The target is the Klc protein from Symbiodinium, possibly a single domain of it.

Target sequence: MVQQHGHLHAKTLTLMNHQALAYRDMDKTEDALQLYREVHDGCKQTLGMQHPYTLASISNLANILFEMDRLDEARPLLEEALERQSEMLGSRHLDTLQTAHSLALLLEEQGEFDKAEPLYIRAYEGQKSSLGPKNPTVLQTAVNLAGLKQAP

Starting binder sequence: SREFRLIFREVYRKAARRPLTEADKEEFRQRFQKLLAKDWETPAIQEGLKDMTLEEAFDAFEEVLDHPEKYANMQ

The two are predicted to dock like this:
Amino acid sequence: MVQQHGHLHAKTLTLMNHQALAYRDMDKTEDALQLYREVHDGCKQTLGMQHPYTLASISNLANILFEMDRLDEARPLLEEALERQSEMLGSRHLDTLQTAHSLALLLEEQGEFDKAEPLYIRAYEGQKSSLGPKNPTVLQTAVNLAGLKQAP
Amino acid sequence: SREFRLIFREVYRKAARRPLTEADKEEFRQRFQKLLAKDWETPAIQEGLKDMTLEEAFDAFEEVLDHPEKYANMQ
Repeated sequence: MVQQHGHLHAKTLTLMNHQALAYRDMDKTEDALQLYREVHDGCKQTLGMQHPYTLASISNLANILFEMDRLDEARPLLEEALERQSEMLGSRHLDTLQTAHSLALLLEEQGEFDKAEPLYIRAYEGQKSSLGPKNPTVLQTAVNLAGLKQAP
Repeated sequence: SREFRLIFREVYRKAARRPLTEADKEEFRQRFQKLLAKDWETPAIQEGLKDMTLEEAFDAFEEVLDHPEKYANMQ
């Protein structure tokens, strides 16, 4: 059931996000998508566009679309999320770097390697600086960047 | 590169459905080991992982297997 007019209580938004994860686990990706849209709309109305939860909800929505191979829909959302997170949280904030990494993955899937590479590098360097060079997040980004450079 | 991306994605998808068994972890470990053994000496891998030994790379992957929820793209 969609939200009633206006603001949703924080507990309701958390429950809806959990339900969306459960739908993903059951391969009900269309149901997950709908709940992520409702979570995003609710976060925007309740917490505002500047709140970290609202910014994260854009990324969650974009990532489910990416998982569904709806790249053309996911891309503008990841671009918006990256821009807003850079402005509100900072260009080196871990959430911002994770969004940069996600956008790089999407651009690589679309064959836009020249645009993907600088985003991978940004994520890699920032994650390495913040988390340390031996962190598993750094490993994941590093091998993805290396694989891009080896692509035909 | 697609192979490395697929391994991480498969770990996170399987872990989201149920906790990984030791057999699951061993299968992923073997696949990751093969990919690194093939590519470890390449310039691109050495540039990205120059501050990490091969053993440390396996330790980092083992941490992903043990705590996939910490490293998935979901926050």

All structures and binding outcomes described here are computed predictions, with no affinity measurements behind them.

Round 1 applies Phe32Leu + Phe61Tyr to the starting binder, the first incumbent. Phe32, in helix 2, packs against target Leu139, which Phe61, in helix 4, only grazes. Predicted affinity falls sharply, and the pair is discarded. Neither new residue holds a steady target contact, and binder Phe8 and Tyr12 lose their links to target Leu139 and Gln140, respectively. A smaller side chain or an added hydroxyl may disturb the hydrophobic cluster around target Leu139.

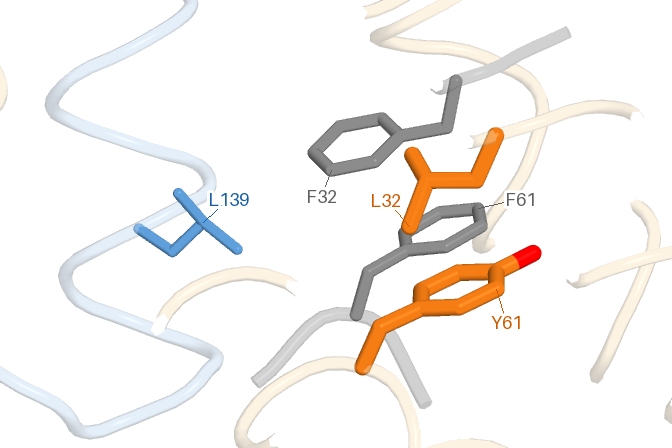
Phe32Leu + Phe61Tyr near target Leu139, with old side chains in gray, new ones in orange and target residues in blue. Only one of the repeated predictions is pictured each time, with dashes for its possible hydrogen bonds; a bond that most other predictions lack is treated as absent in the text.

Round 2 tests Arg5Leu + Gly48Ile. Arg5, in helix 1, lies against target Leu105 and forms a salt bridge with target Glu109; Gly48, in helix 3, makes a backbone hydrogen bond to target Tyr124. Predicted affinity is essentially unchanged, so the incumbent stays. Leu5 keeps the packing but cannot form the bridge, while Ile48 keeps the hydrogen bond and adds packing on target Tyr124, Ala142, Leu145 and Ala146. The gain and loss may cancel.

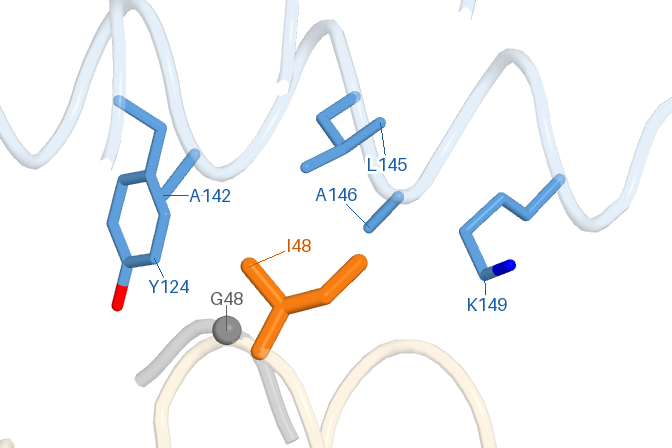
Gly48Ile with target Tyr124, Ala142, Leu145, Ala146 and Lys149.

Round 3 introduces Ser1Gln + Phe4Ile. The N-terminal Ser1 touches target Gly147, and Phe4, in helix 1, rests on target Val143. The predicted effect is neutral, and neither substitution is kept. Gln1 finds no lasting partner, but Ile4 still covers target Val143, suggesting that an aliphatic side chain can replace the ring here.

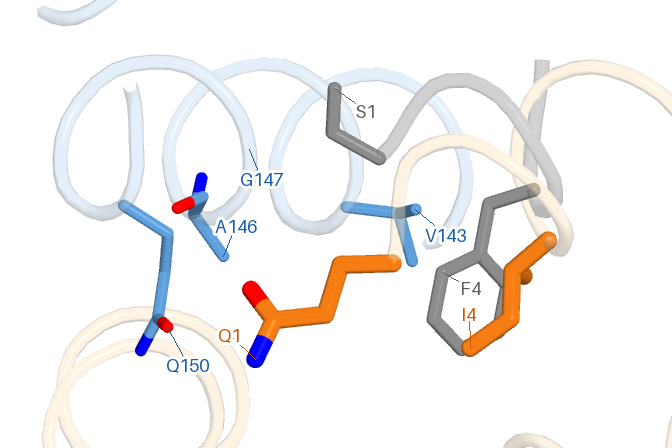
Ser1Gln + Phe4Ile with target Val143, Ala146, Gly147 and Gln150, the old binder overlaid on the new pose.

Round 4 combines Phe32Tyr + Glu47Lys. Phe32 contacts target Leu139, while Glu47, in helix 3, brushes target Tyr124. The pair is predicted to destabilize the complex strongly and is dropped. Lys47 gains a salt bridge with target Glu117, but Tyr32 hardly reaches target Leu139, and binder Thr42 and Ala44 both let go of target Gln150. The hydroxyl may fit poorly in nonpolar surroundings, or the new bridge may pull helix 3 out of place.

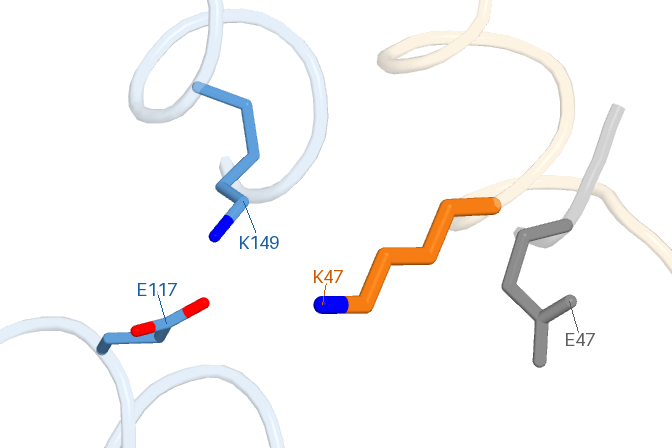
Glu47Lys with target Glu117 and Lys149.

Round 5 makes Ala16Gly + Gly48Ala. Ala16, in helix 1, has only marginal contact with target Asp25, and Gly48 has its backbone hydrogen bond to target Tyr124. Predicted affinity rises, and this variant becomes the incumbent. Gly16 remains marginal, whereas Ala48 retains the bond and packs against target Ala142. A methyl group could fill a small gap and steady the helix, though its share is not isolated. Isoleucine reached the same patch in round 2 without net benefit, but alongside a different substitution.

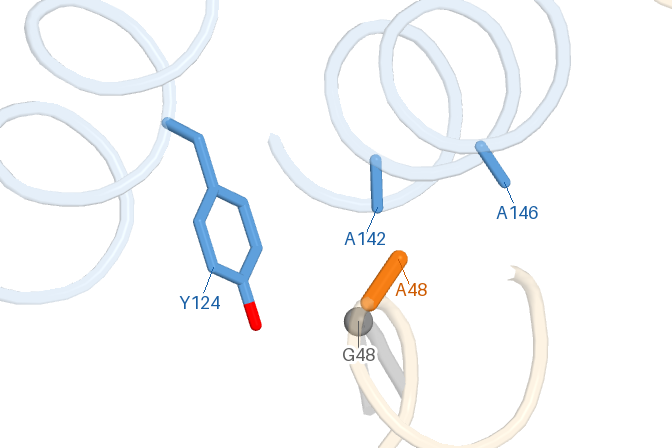
Gly48Ala with target Tyr124, Ala142 and Ala146.

Round 6 tests Phe28Leu alone, at a helix 2 position with no steady target contact. The predicted effect is positive, and Leu28 joins the incumbent. The leucine does not engage the target either, so the contacts leave the gain unexplained. Better packing within the binder is one possibility.

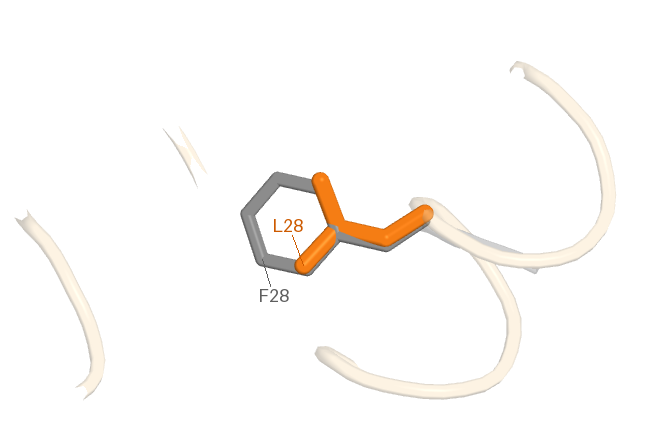
Phe28Leu, with no target residue close enough to be drawn.

Round 7 makes Ser1Gly. In the current incumbent, Ser1 has no persistent partner on the target. Predicted affinity holds level, and serine is retained. Gly1 only skims target Gly147 and Ala151, consistent with a terminal side chain that contributes little.

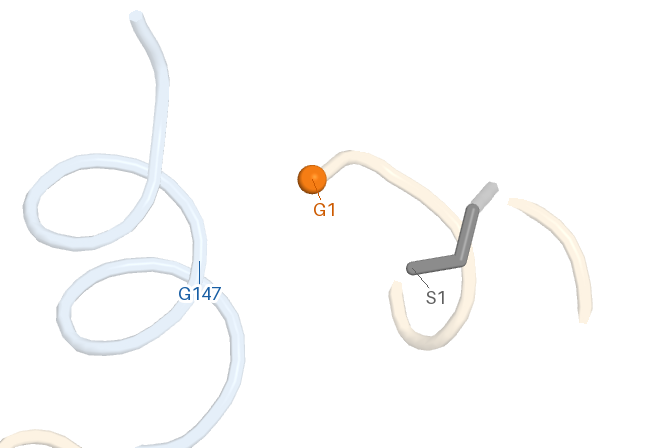
Ser1Gly near target Gly147, the old binder overlaid on the new pose.

Round 8 pairs Phe8Asn + Phe32Leu. Phe8, in helix 1, packs against target Leu139 and Gln140, and Phe32 also meets that leucine. A large fall in predicted affinity follows, leaving the incumbent in place. Asn8 touches only target Gln140, Leu32 loses its contact, and the hydrogen bond from binder Tyr12 to target Gln140 disappears. Removing two rings probably leaves target Leu139 poorly covered, although the cost of each cannot be separated.

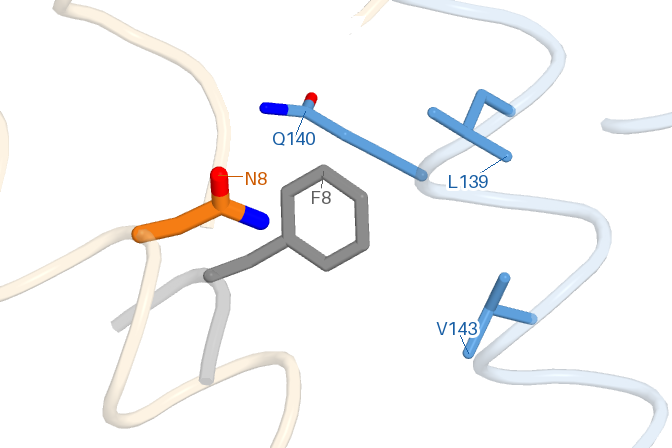
Phe8Asn with target Leu139, Gln140 and Val143.

Round 9 tests Asp51Glu in the loop after helix 3. Asp51 forms a salt bridge with target Lys128 and leans on target Pro133. The predicted effect is negligible, so aspartate stays. Glu51 preserves both interactions and adds some packing against the lysine. The site appears to accept a negative charge at either side-chain length.

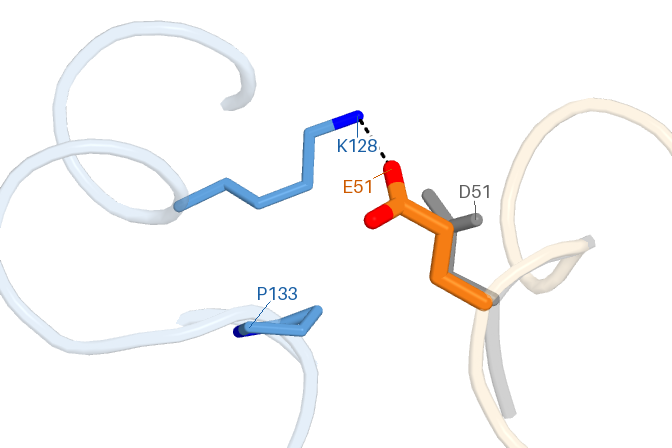
Asp51Glu with target Lys128 and Pro133.

Round 10 introduces Arg17His + Asp51Tyr. Arg17, at the end of helix 1, pairs with target Asp27, and Asp51 contacts target Lys128 and Pro133. The predicted effect is strongly negative, and the variant is set aside. Both salt bridges vanish and the binder shifts, placing Tyr51 on target Tyr124, Ala142, Leu145 and Ala146, with His17 just grazing target Asp25. Binder Arg5, Tyr12 and Phe32 also lose their links to target Glu109, Gln140 and Leu139, respectively. The new aromatic packing apparently cannot make up for the original anchors.

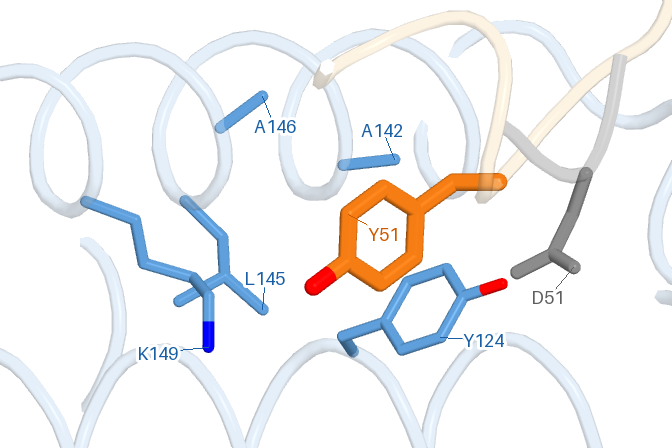
Asp51Tyr with target Tyr124, Ala142, Leu145, Ala146 and Lys149, the old binder overlaid on the new pose.

Round 11 applies Ala37Lys + Glu55Gln, in helices 2 and 4, where neither residue has a regular target contact. Predicted affinity does not move appreciably, and the incumbent stands. The replacements also stay clear of the target, which probably explains why the added positive charge matters so little.

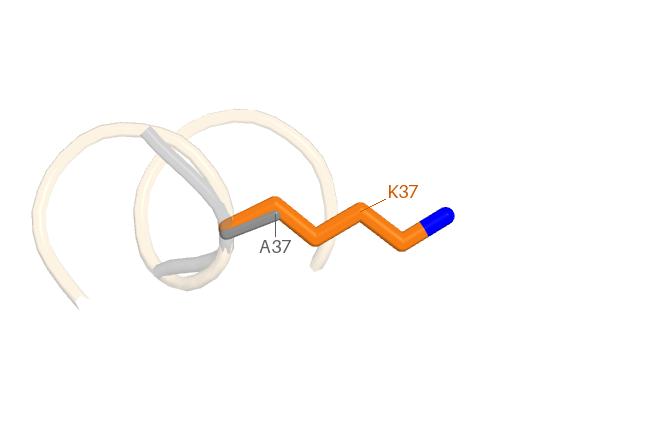
Ala37Lys, with no target residue close enough to be drawn.

Round 12 combines Arg5Tyr + Leu49Tyr. Arg5 now bridges to target Glu108 and Glu109 while lying on target Leu105; Leu49, in helix 3, packs against target Leu139 and Ala142. These substitutions are predicted to destabilize the complex and are not adopted. Tyr5 keeps the leucine contact and gains a backbone hydrogen bond to target Asn144, but loses both bridges. Tyr49 keeps its packing, reaches target Val143 and hydrogen-bonds to the backbone of target Leu139. Lost charge pairing may contribute, but the round 2 pair tolerated losing Arg5, so crowding at position 49 is also plausible.

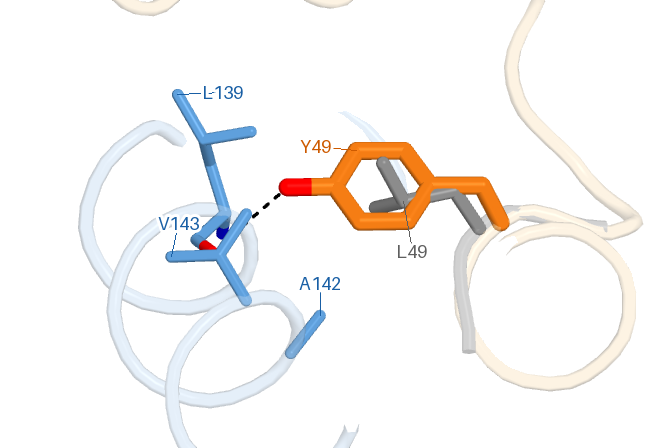
Leu49Tyr with target Leu139, Ala142 and Val143.

Round 13 makes Arg17Leu + Phe61Glu. Arg17 has its salt bridge with target Asp27, and Phe61 sits at the fringe of target Leu139. Predicted affinity falls steeply, and the incumbent is kept. The variant cannot be placed reliably on the target, so no new contacts can be assigned. Losing the bridge could matter, as could putting a charge where a ring may support the binder's core.

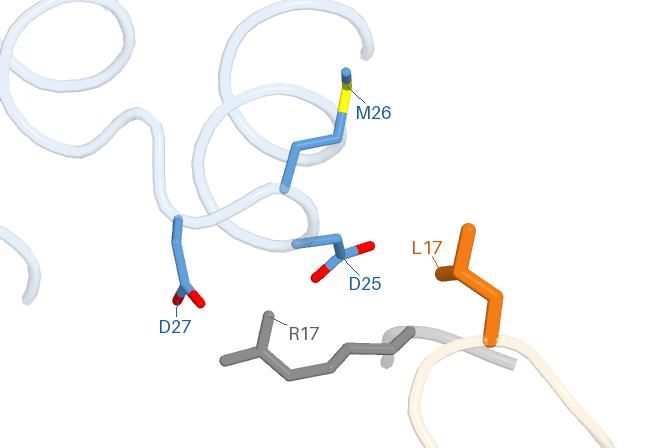
Arg17Leu with target Asp25, Met26 and Asp27, the variant overlaid on the earlier design's pose.

Round 14 tests Arg18Gly + Met52Phe. Arg18, in the loop after helix 1, has no stable target contact; Met52, in the loop before helix 4, packs against target Lys134 and Leu139. The pair is predicted to stabilize the complex and passes into the incumbent. Phe52 keeps both contacts and extends to target Pro133, while Gly18 stays off the target. Elsewhere, binder Arg5 gains packing on target Glu108, Tyr12 settles against target Arg24, and Arg13 bridges to target Glu67. The ring may cover its nonpolar patch more fully, and glycine may let helix 1 adjust; neither was tested alone.

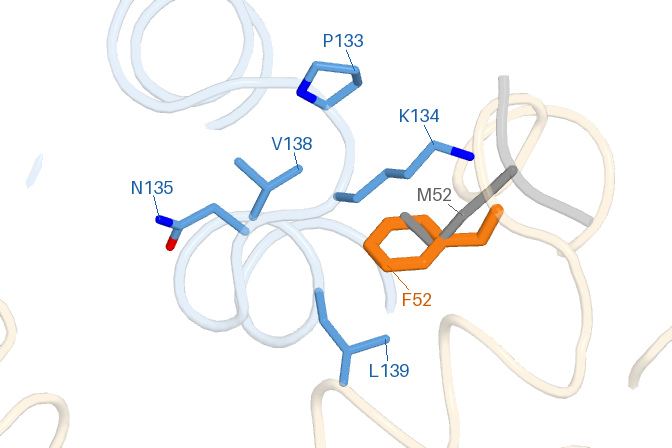
Met52Phe with target Pro133, Lys134, Asn135, Val138 and Leu139.

Round 15 introduces Ala15Leu + Glu69Ala. Ala15, in helix 1, and Glu69, in the C-terminal loop, both rest against target Leu21. The predicted effect is negative, so both original residues remain. Neither replacement keeps a steady target contact, and binder Tyr12 and Arg13 lose their recent links to target Arg24 and Glu67. Enlarging one side chain while shortening the other may spoil the fit around target Leu21.

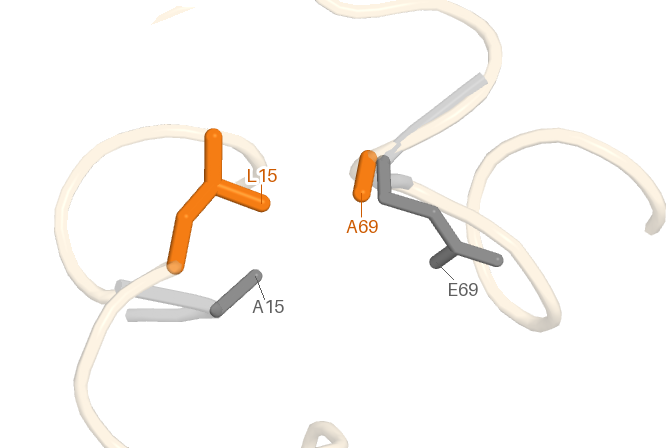
Ala15Leu + Glu69Ala, the old binder overlaid on the new pose, with no target residue close enough to be drawn.

Round 16 alters the C-terminus with Met74His + Gln75His. Met74 packs against target Gln98 and His101, Gln75 hydrogen-bonds to target Ser59 and Thr99, and both make backbone hydrogen bonds with target Gln98. Predicted affinity falls, and the incumbent is unchanged. The tail relocates: His74 touches target Leu21 and hydrogen-bonds to target Asp25, while His75 engages target Asn60. Binder Tyr12, Arg13 and Ala15 lose contacts as well. The histidines seem to exchange a well-connected arrangement for a sparser one that competes with helix 1.

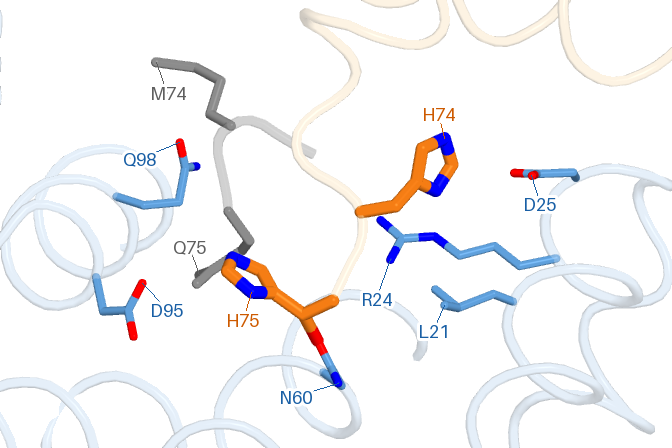
Met74His + Gln75His with target Leu21, Arg24, Asp25, Asn60, Asp95 and Gln98, the old binder overlaid on the new pose.

Round 17 applies Ser1Gly + Leu28Phe. Ser1 now shares a backbone-to-backbone hydrogen bond with target Gly147, and Leu28 has no steady target contact. The pair is predicted to destabilize the complex and is not kept. Gly1 preserves the bond and Phe28 stays off the target, yet binder Arg5, Tyr12 and Ala15 each lose a packing contact. Since Ser1Gly alone was neutral and Phe28Leu alone was favorable, the restored phenylalanine is the likelier cause, perhaps by repositioning helix 1.

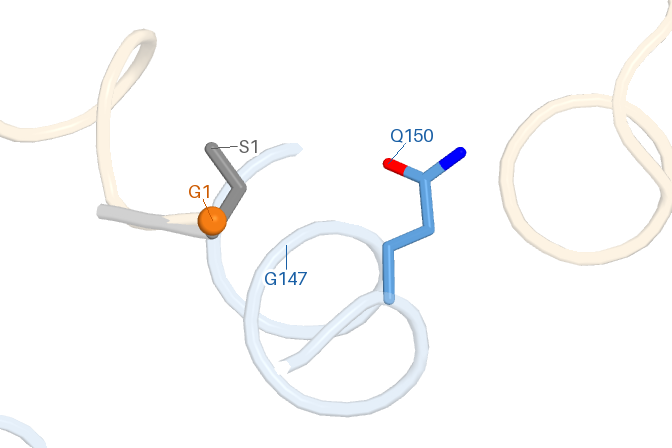
Ser1Gly with target Gly147 and Gln150.

The best design overall is the incumbent from round 14, carrying Ala16Gly + Arg18Gly + Phe28Leu + Gly48Ala + Met52Phe. Its predicted affinity is far above that of the starting binder, and its interface is modelled with confidence.

Final binder sequence: SREFRLIFREVYRKAGRGPLTEADKEELRQRFQKLLAKDWETPAIQEALKDFTLEEAFDAFEEVLDHPEKYANMQ

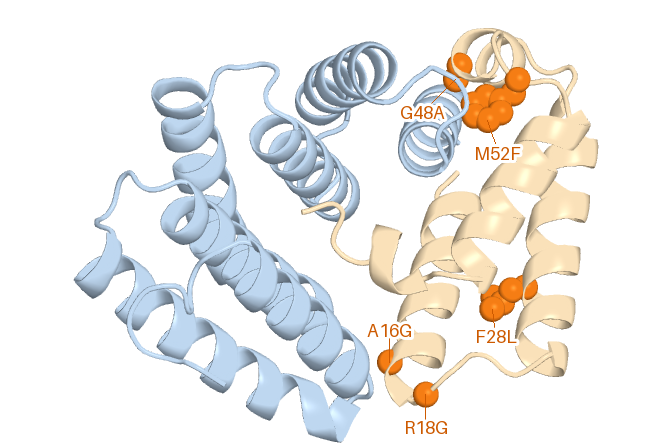
The final complex, with the target in pale blue, the binder in pale orange and side chains that differ from the start as orange spheres.

The predictions favor hydrophobic coverage of target Pro133, Pro136, Leu139, Ala142, Val143 and Ala146. Binder Phe32, Phe52 and Ala60 meet the central leucine, while Phe4, Ile45, Ala48 and Leu49 cover the rest of that target helix, and Phe8 and Tyr12 engage target Gln140. Phenylalanine is the preferred choice at binder positions 8, 32 and 61, since every variant replacing one fared much worse in prediction, although always with a second substitution present. Leucine is favored at position 28, despite its lack of direct contact.

Around this patch, the predictions favor complementary charges: an acidic residue at binder position 51 for target Lys128, and arginines at 5, 13 and 17 for target Glu109, Glu67 and Asp25 or Asp27. They also support keeping Ala15 and Glu69 against target Leu21, and Met74 and Gln75 around target Gln98. Binder positions 1, 37 and 55 appear tolerant. The changes to avoid are those that shrink or add polarity to the aromatic cluster, or that gain new contacts while displacing established ones.